Client: Which surface does this antibody Fv cover on its target, a DUF4160 domain-containing protein from Pseudomonadota?

Target: MPTISMFYGIVIRLYFYDDERYKLPHIHAKYQDHEASFSILDGTVLSGSIPVPKTRLVQAWIEIHRESL

Starting design: VH: EVQLVESGGGLVQPGGSLRLSCAASGFTFSKYLMNWVRQAPGKGLEWVGEIFGKDFGYTTHYAESVKGRFTISRDDSKNSLYLQMNSLKTEDTAVYYCARGFDFEAEGPDSDYGLDPWGQGTTVTVSS VL: DIVMTQTPLSLSVTPGQPASISCKSSQSLRYIDTPGLLNWVLQKPGQSPQRLIYEASKRDSGVPDRFSGSGSGTDFTLKISRVEAEDVGVYYCMQSLGYPTFGQGTKLEIK

Predicted starting complex, target first:
Amino acid sequence: MPTISMFYGIVIRLYFYDDERYKLPHIHAKYQDHEASFSILDGTVLSGSIPVPKTRLVQAWIEIHRESL
Amino acid sequence: EVQLVESGGGLVQPGGSLRLSCAASGFTFSKYLMNWVRQAPGKGLEWVGEIFGKDFGYTTHYAESVKGRFTISRDDSKNSLYLQMNSLKTEDTAVYYCARGFDFEAEGPDSDYGLDPWGQGTTVTVSS
Amino acid sequence: DIVMTQTPLSLSVTPGQPASISCKSSQSLRYIDTPGLLNWVLQKPGQSPQRLIYEASKRDSGVPDRFSGSGSGTDFTLKISRVEAEDVGVYYCMQSLGYPTFGQGTKLEIK
Repeated sequence: MPTISMFYGIVIRLYFYDDERYKLPHIHAKYQDHEASFSILDGTVLSGSIPVPKTRLVQAWIEIHRESL
Repeated sequence: EVQLVESGGGLVQPGGSLRLSCAASGFTFSKYLMNWVRQAPGKGLEWVGEIFGKDFGYTTHYAESVKGRFTISRDDSKNSLYLQMNSLKTEDTAVYYCARGFDFEAEGPDSDYGLDPWGQGTTVTVSS
Repeated sequence: DIVMTQTPLSLSVTPGQPASISCKSSQSLRYIDTPGLLNWVLQKPGQSPQRLIYEASKRDSGVPDRFSGSGSGTDFTLKISRVEAEDVGVYYCMQSLGYPTFGQGTKLEIK
């Protein structure tokens, strides 16, 4: 998926569900050699981990962009 | 030389409102998550809320005990953090501290989400 | 919310003797390569809180080396190898994995 945002060393990619029956839309964030995925609906971490400050930045980013997602 | 100085505390009746200020100096205020923490008389510390920077629309989050009644804001041009407190209750009586959170630009695993430094505090008394 | 529980809540120590404070969290504070996102904060009488330890064991600048933090996961300890008069106050543990929550505090006194 293409990169849709970059900030503070974090690369954001948006994943749409390929088949609506099996997946929820989500955000994939990469920071250095760490990765995590996030629910667009409530910003919860679905898998993986990145440092807590970066997690908090991704969650804030999701909050302000939810309408566009 | 990093300093945080709170002001605006005082005596207010239940149901009243009060606005606290926190003046920051010695660091680049706009690059930091900022927090309010309070301490009721003879009690422990309770986190009140936080505010992000301009790049995140100044997004705020609050403890459940104050959500809907308190509003955090900031003015990066004045290096100032604010707490608007409405519908005050006697249990809101406390010393209120501002505290600096993480640097939005911090890199690597050495970055820390702790609260450091803390201001000197301002006292709010909610009493009939 | 992550619940933080300190023991003891009060501690009276002869000067020069060691002191130890326990902090337990309701869920693991391990994150990536850290043993825990756990801070120790001291509030001296009449003063604002000051952070002593972050990431369970890392001392902040200016904190004497008689203070040491240890532990991982859900169990953490702050130790003072030789208590001095200036160490009196209330010690709080605080987790930084989520929105901050604090232990109840441990009051350290000199007897």

Consultant: Mainly the helical stretch from Val52 to Glu63, the loop before it, and patches around Tyr8 and Tyr31. Target residues are unprefixed; H: and L: mark the binder's heavy and light chains, each numbered sequentially. Every structure and outcome here is predicted, and none is measured.

Client: Does H:S111V leave binding intact?

Consultant: No, it impairs predicted binding. H:Ser111 in CDR-H3 only grazes Pro53, and the valine design has no reliable pose, so contacts leave the loss unexplained.

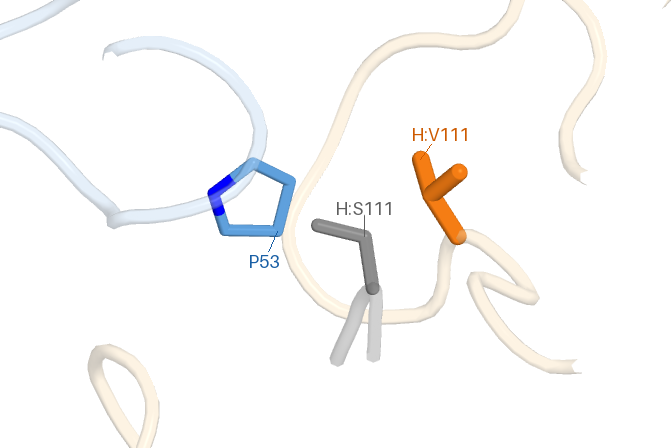
H:S111V near Pro53, with the old side chain gray, the new one orange and target residues blue. In every panel, a dashed line is a polar contact in that particular model; the text counts only contacts that most of the models share.

Client: How would you describe the impact of H:F102D with H:E105W?

Consultant: Strongly negative, as modelled. In CDR-H3, H:Phe102 rests against Pro53, Arg56 and Leu57, and H:Glu105 against Tyr8. The mutant cannot be placed confidently. Burying a charge could be costly, but neither mutation can be blamed alone.

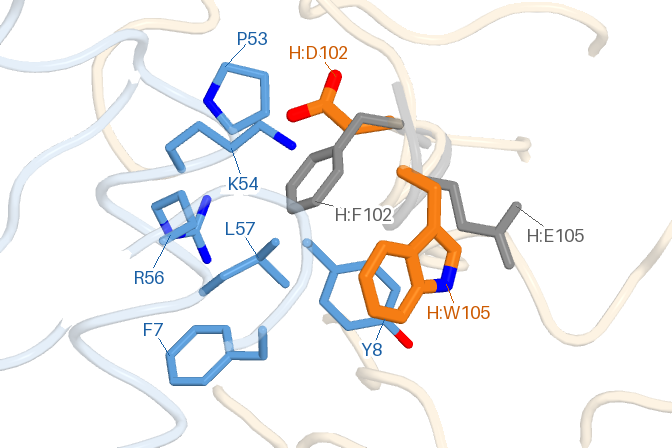
H:F102D and H:E105W laid onto the earlier pose, with Phe7, Tyr8, Pro53, Lys54, Arg56 and Leu57.

Client: Does L:Y31E retain, exceed or fall short of the running best's binding?

Consultant: It is predicted to retain it. L:Tyr31 in CDR-L1 lies along Ser49 through Val52, hydrogen bonding to Thr55 and the Ile50 backbone. Glutamate touches only Val52, so the ring's contacts appear replaceable. Ties are not carried forward.

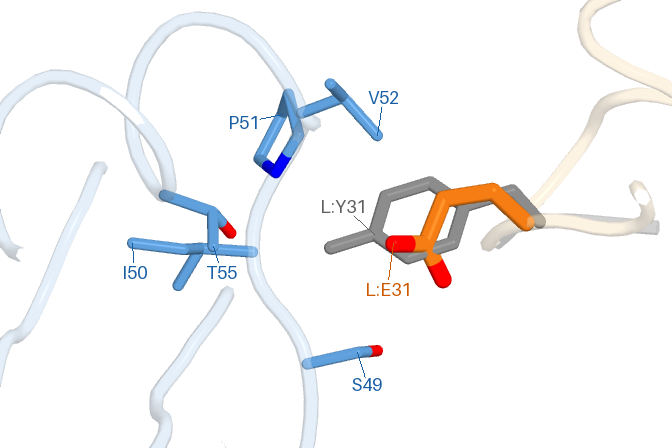
L:Y31E beside Ser49 through Val52 and Thr55.

Client: Does H:F102V with L:Y31W leave binding intact?

Consultant: No, predicted binding suffers greatly, and no dependable pose emerges. Valine may underfill the space by Pro53 and Leu57, or tryptophan may crowd the Ser49 loop; this design cannot distinguish them.

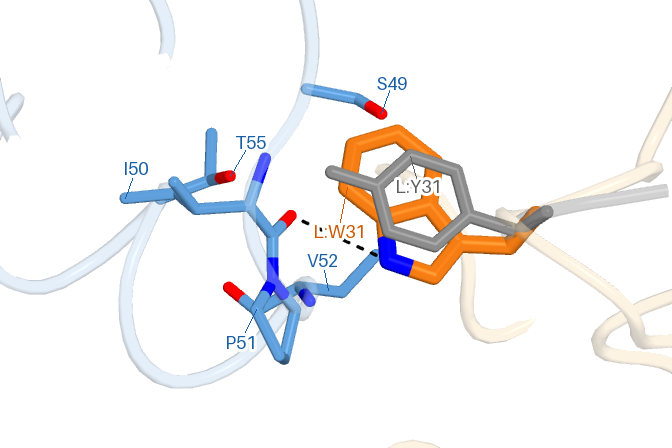
L:Y31W beside Ser49 through Val52 and Thr55.

Client: What is the impact of H:F104V?

Consultant: Strongly negative, by prediction. H:Phe104 in CDR-H3 contacts Tyr8 and Leu57. The mutant's placement is uncertain, but valine is probably too short to span them.

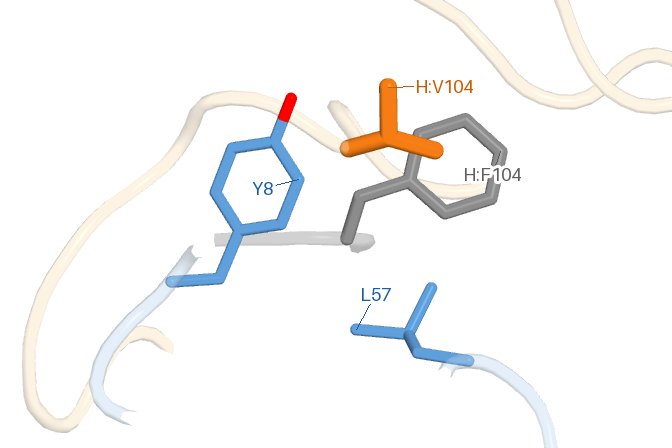
H:F104V with Tyr8 and Leu57.

Client: How does H:P109F compare with the running best?

Consultant: It exceeds it in predicted binding and is carried forward. This CDR-H3 proline has no steady contact, whereas phenylalanine reaches the target's Tyr31, His34 and Pro51, plausibly burying more ring surface. H:Glu107 also gains a hydrogen bond to Tyr31, while L:Ile32 loses His34.

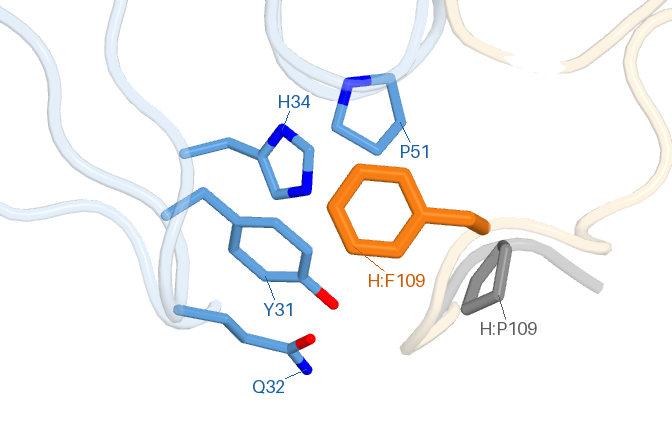
H:P109F with the target's Tyr31, Gln32, His34 and Pro51.

Client: Does L:Y31W alone leave binding intact?

Consultant: Yes, essentially untouched in the model, so tyrosine stays. Tryptophan keeps the packing and backbone bond, losing only the Thr55 bond. That points to H:F102V in the earlier pair, although the background now differs.

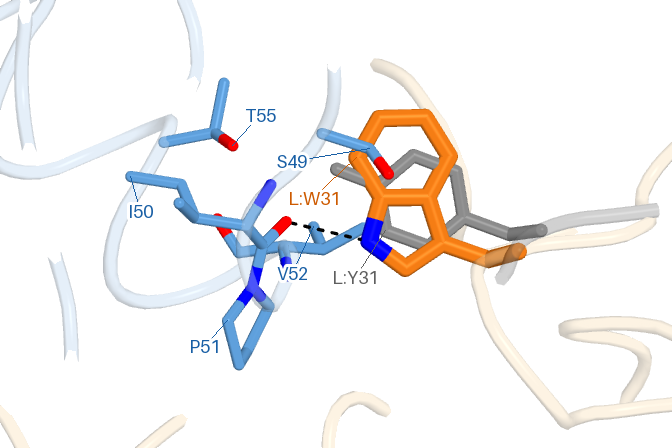
L:Y31W with Ser49 through Val52 and Thr55.

Client: How would you describe the impact of L:Y99F?

Consultant: Negligible, as predicted, and it is not kept. Either ring at this CDR-L3 position leans on Arg56, suggesting the hydroxyl adds little.

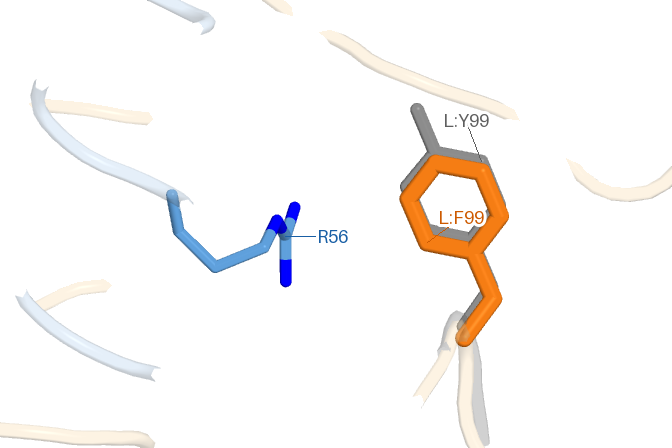
L:Y99F beside Arg56.

Client: Does H:E107D with L:Y31D retain, exceed or fall short of the running best?

Consultant: It exceeds it in computed binding, and both mutations are kept. H:Asp107 in CDR-H3 preserves the hydrogen bond to the target's Tyr31. L:Asp31 touches just Pro51 and Val52, trading tyrosine's hydrogen bonds for one to the Val52 backbone. H:Phe109 adds Gln32, and L:Ile32 regains His34. This design alone cannot apportion the credit.

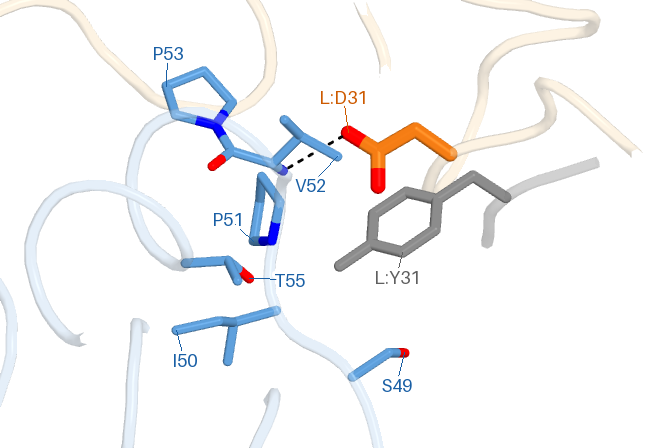
L:Y31D with Ser49 through Pro53 and Thr55.

Client: Does H:F52W leave binding intact?

Consultant: No, it severely impairs predicted binding. Both rings at this CDR-H2 position contact Arg56, Leu57 and Ala60, but H:Phe56 loses Phe7. The larger ring may displace its neighbour, though that hardly explains so large a drop.

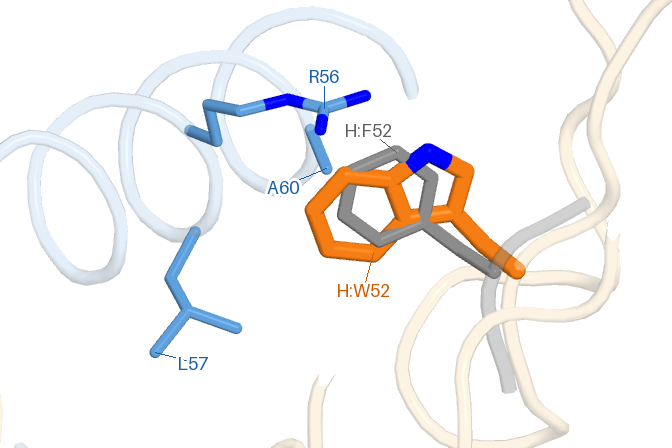
H:F52W with Arg56, Leu57 and Ala60.

Client: What is the impact of L:D31F?

Consultant: Strongly negative, as modelled. Phenylalanine touches Ile50 through Val52 but gives up the backbone bond, and L:Ile32 loses His34, Ser49 and Ile50. CDR-L1 seems to sit less well, despite a new backbone hydrogen bond from H:Phe104 to Lys54.

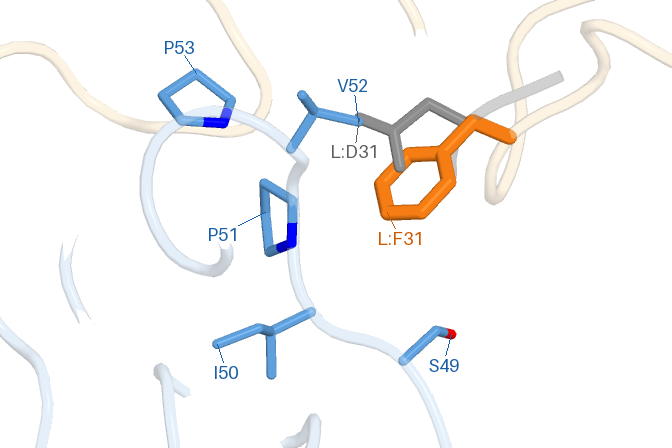
L:D31F with Ser49 through Pro53.

Client: How does H:S111D compare with the running best?

Consultant: It retains predicted binding, and serine stays. Aspartate loses the faint Pro53 contact. Given the valine result, this position may tolerate small polar residues better than branched hydrophobic ones.

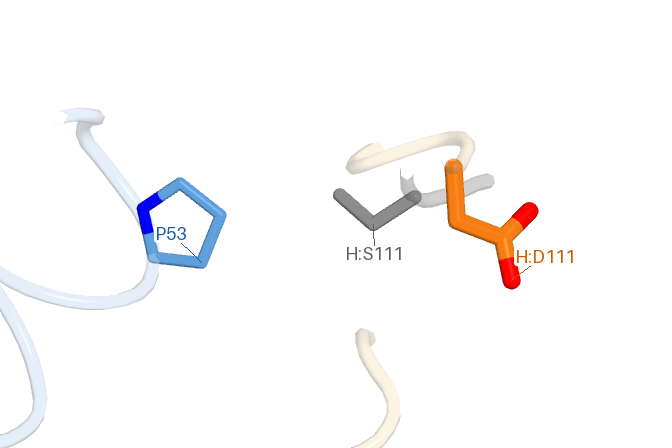
H:S111D near Pro53.

Client: Does L:D31Y leave binding intact?

Consultant: No, predicted binding weakens. Tyrosine recovers its original contacts, and H:Phe104 gains the backbone bond to Lys54, but the Val52 bond disappears. With H:Asp107 unchanged, this isolates a benefit of L:Asp31. Its short carboxylate may suit the backbone at the helix's start in a way that rings and the longer glutamate cannot.

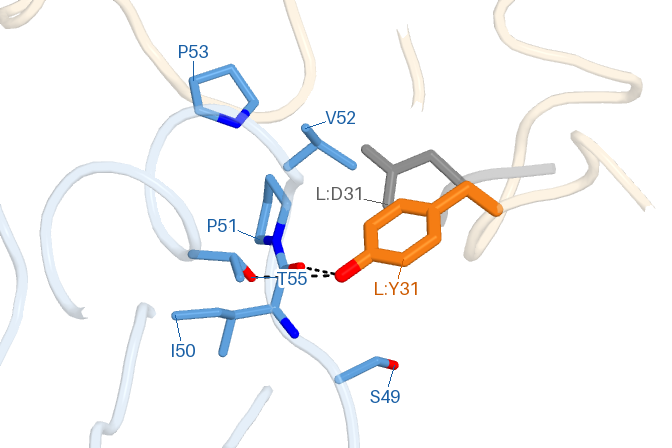
L:D31Y with Ser49 through Pro53 and Thr55.

Client: How would you describe the impact of H:F102R with H:F109P?

Consultant: Strongly negative, by prediction. Arginine keeps Pro53, loses Arg56 and Leu57, and brings positive charge close to Lys54. Proline abandons the patch around His34. H:Gly108 also loses its backbone bond to Tyr31, and H:Tyr113 its Val52 contact, though H:Asp107 and L:Leu97 gain packing. Both mutations plausibly contribute.

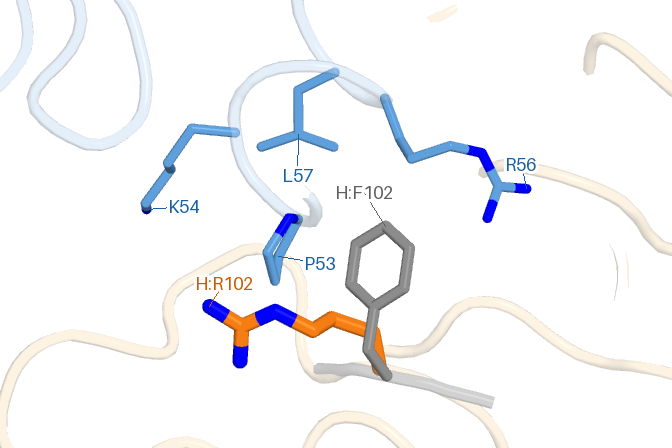
H:F102R with Pro53, Lys54, Arg56 and Leu57.

Client: Does H:E50Y retain, exceed or fall short of the running best?

Consultant: Its expected binding falls short. H:Glu50 in CDR-H2 forms a salt bridge with Arg56, which tyrosine merely brushes. H:His61 also stops packing against Glu63. A new backbone bond from L:Leu97 to Arg56 apparently cannot replace the charge pair.

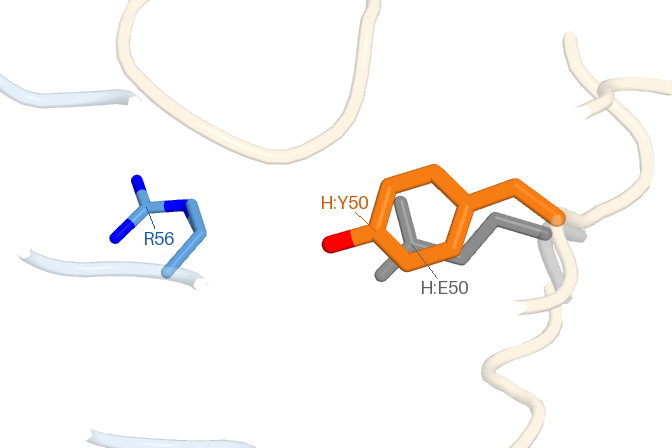
H:E50Y beside Arg56.

Client: Does H:F102Y leave binding intact?

Consultant: Yes, predicted binding is essentially untouched, and phenylalanine stays. Tyrosine keeps Pro53 and Leu57, exchanging Arg56 packing for a hydrogen bond to Lys54. An aromatic ring seems to be what matters here.

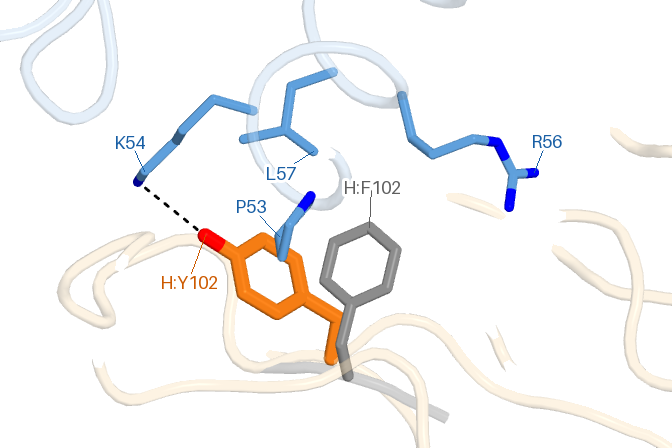
H:F102Y with Pro53, Lys54, Arg56 and Leu57.

Client: What is the impact of H:Y113L?

Consultant: Positive, as modelled, making this the running best. In CDR-H3, leucine contacts Val52 and Pro53 just as tyrosine does, while H:Phe56 loses Trp61. A smaller aliphatic group may fit this nonpolar spot better, but the contacts do not explain the gain.

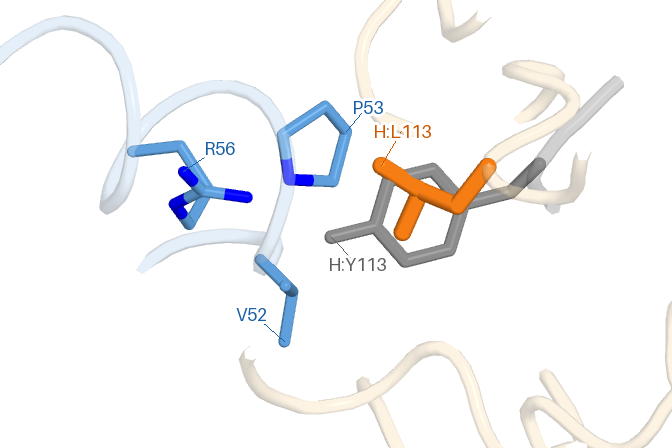
H:Y113L with Val52, Pro53 and Arg56.

Client: Which design is best overall?

Consultant: The one carrying H:E107D, H:P109F, H:Y113L and L:Y31D. It is predicted to bind far better than the start, with a confidently modelled interface.

Final design: VH: EVQLVESGGGLVQPGGSLRLSCAASGFTFSKYLMNWVRQAPGKGLEWVGEIFGKDFGYTTHYAESVKGRFTISRDDSKNSLYLQMNSLKTEDTAVYYCARGFDFEADGFDSDLGLDPWGQGTTVTVSS VL: DIVMTQTPLSLSVTPGQPASISCKSSQSLRDIDTPGLLNWVLQKPGQSPQRLIYEASKRDSGVPDRFSGSGSGTDFTLKISRVEAEDVGVYYCMQSLGYPTFGQGTKLEIK

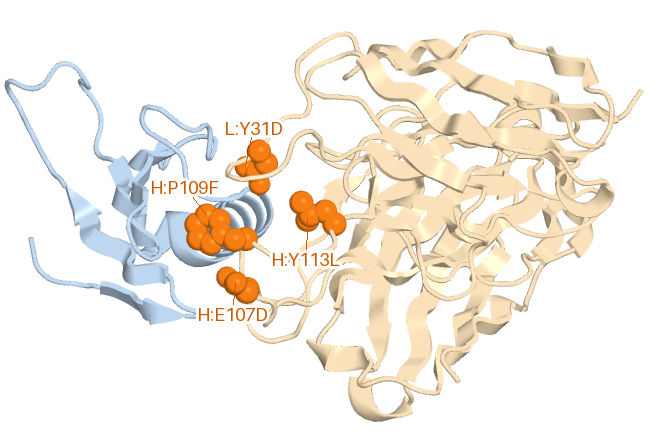
The final complex, target pale blue and binder pale orange, with side chains that differ from the start as orange spheres.

Client: What does this target want from a binder?

Consultant: The predictions favor aromatic rings around Leu57, supplied by H:Phe52, H:Phe104 and either H:Phe102 or H:Tyr102, with H:Glu50 pairing with Arg56. They also favor H:Phe109 against Tyr31, His34 and Pro51, H:Leu113 on Val52 and Pro53, and the short acid L:Asp31 at the Val52 backbone. H:Asp107 fits, but its own contribution is unresolved.

They disfavor enlarging H:Phe52, shrinking H:Phe104, losing the salt bridge, replacing H:Ser111 with valine or L:Asp31 with a ring, and probably removing the ring of H:Phe102. Touching more of the target does not by itself improve predicted binding.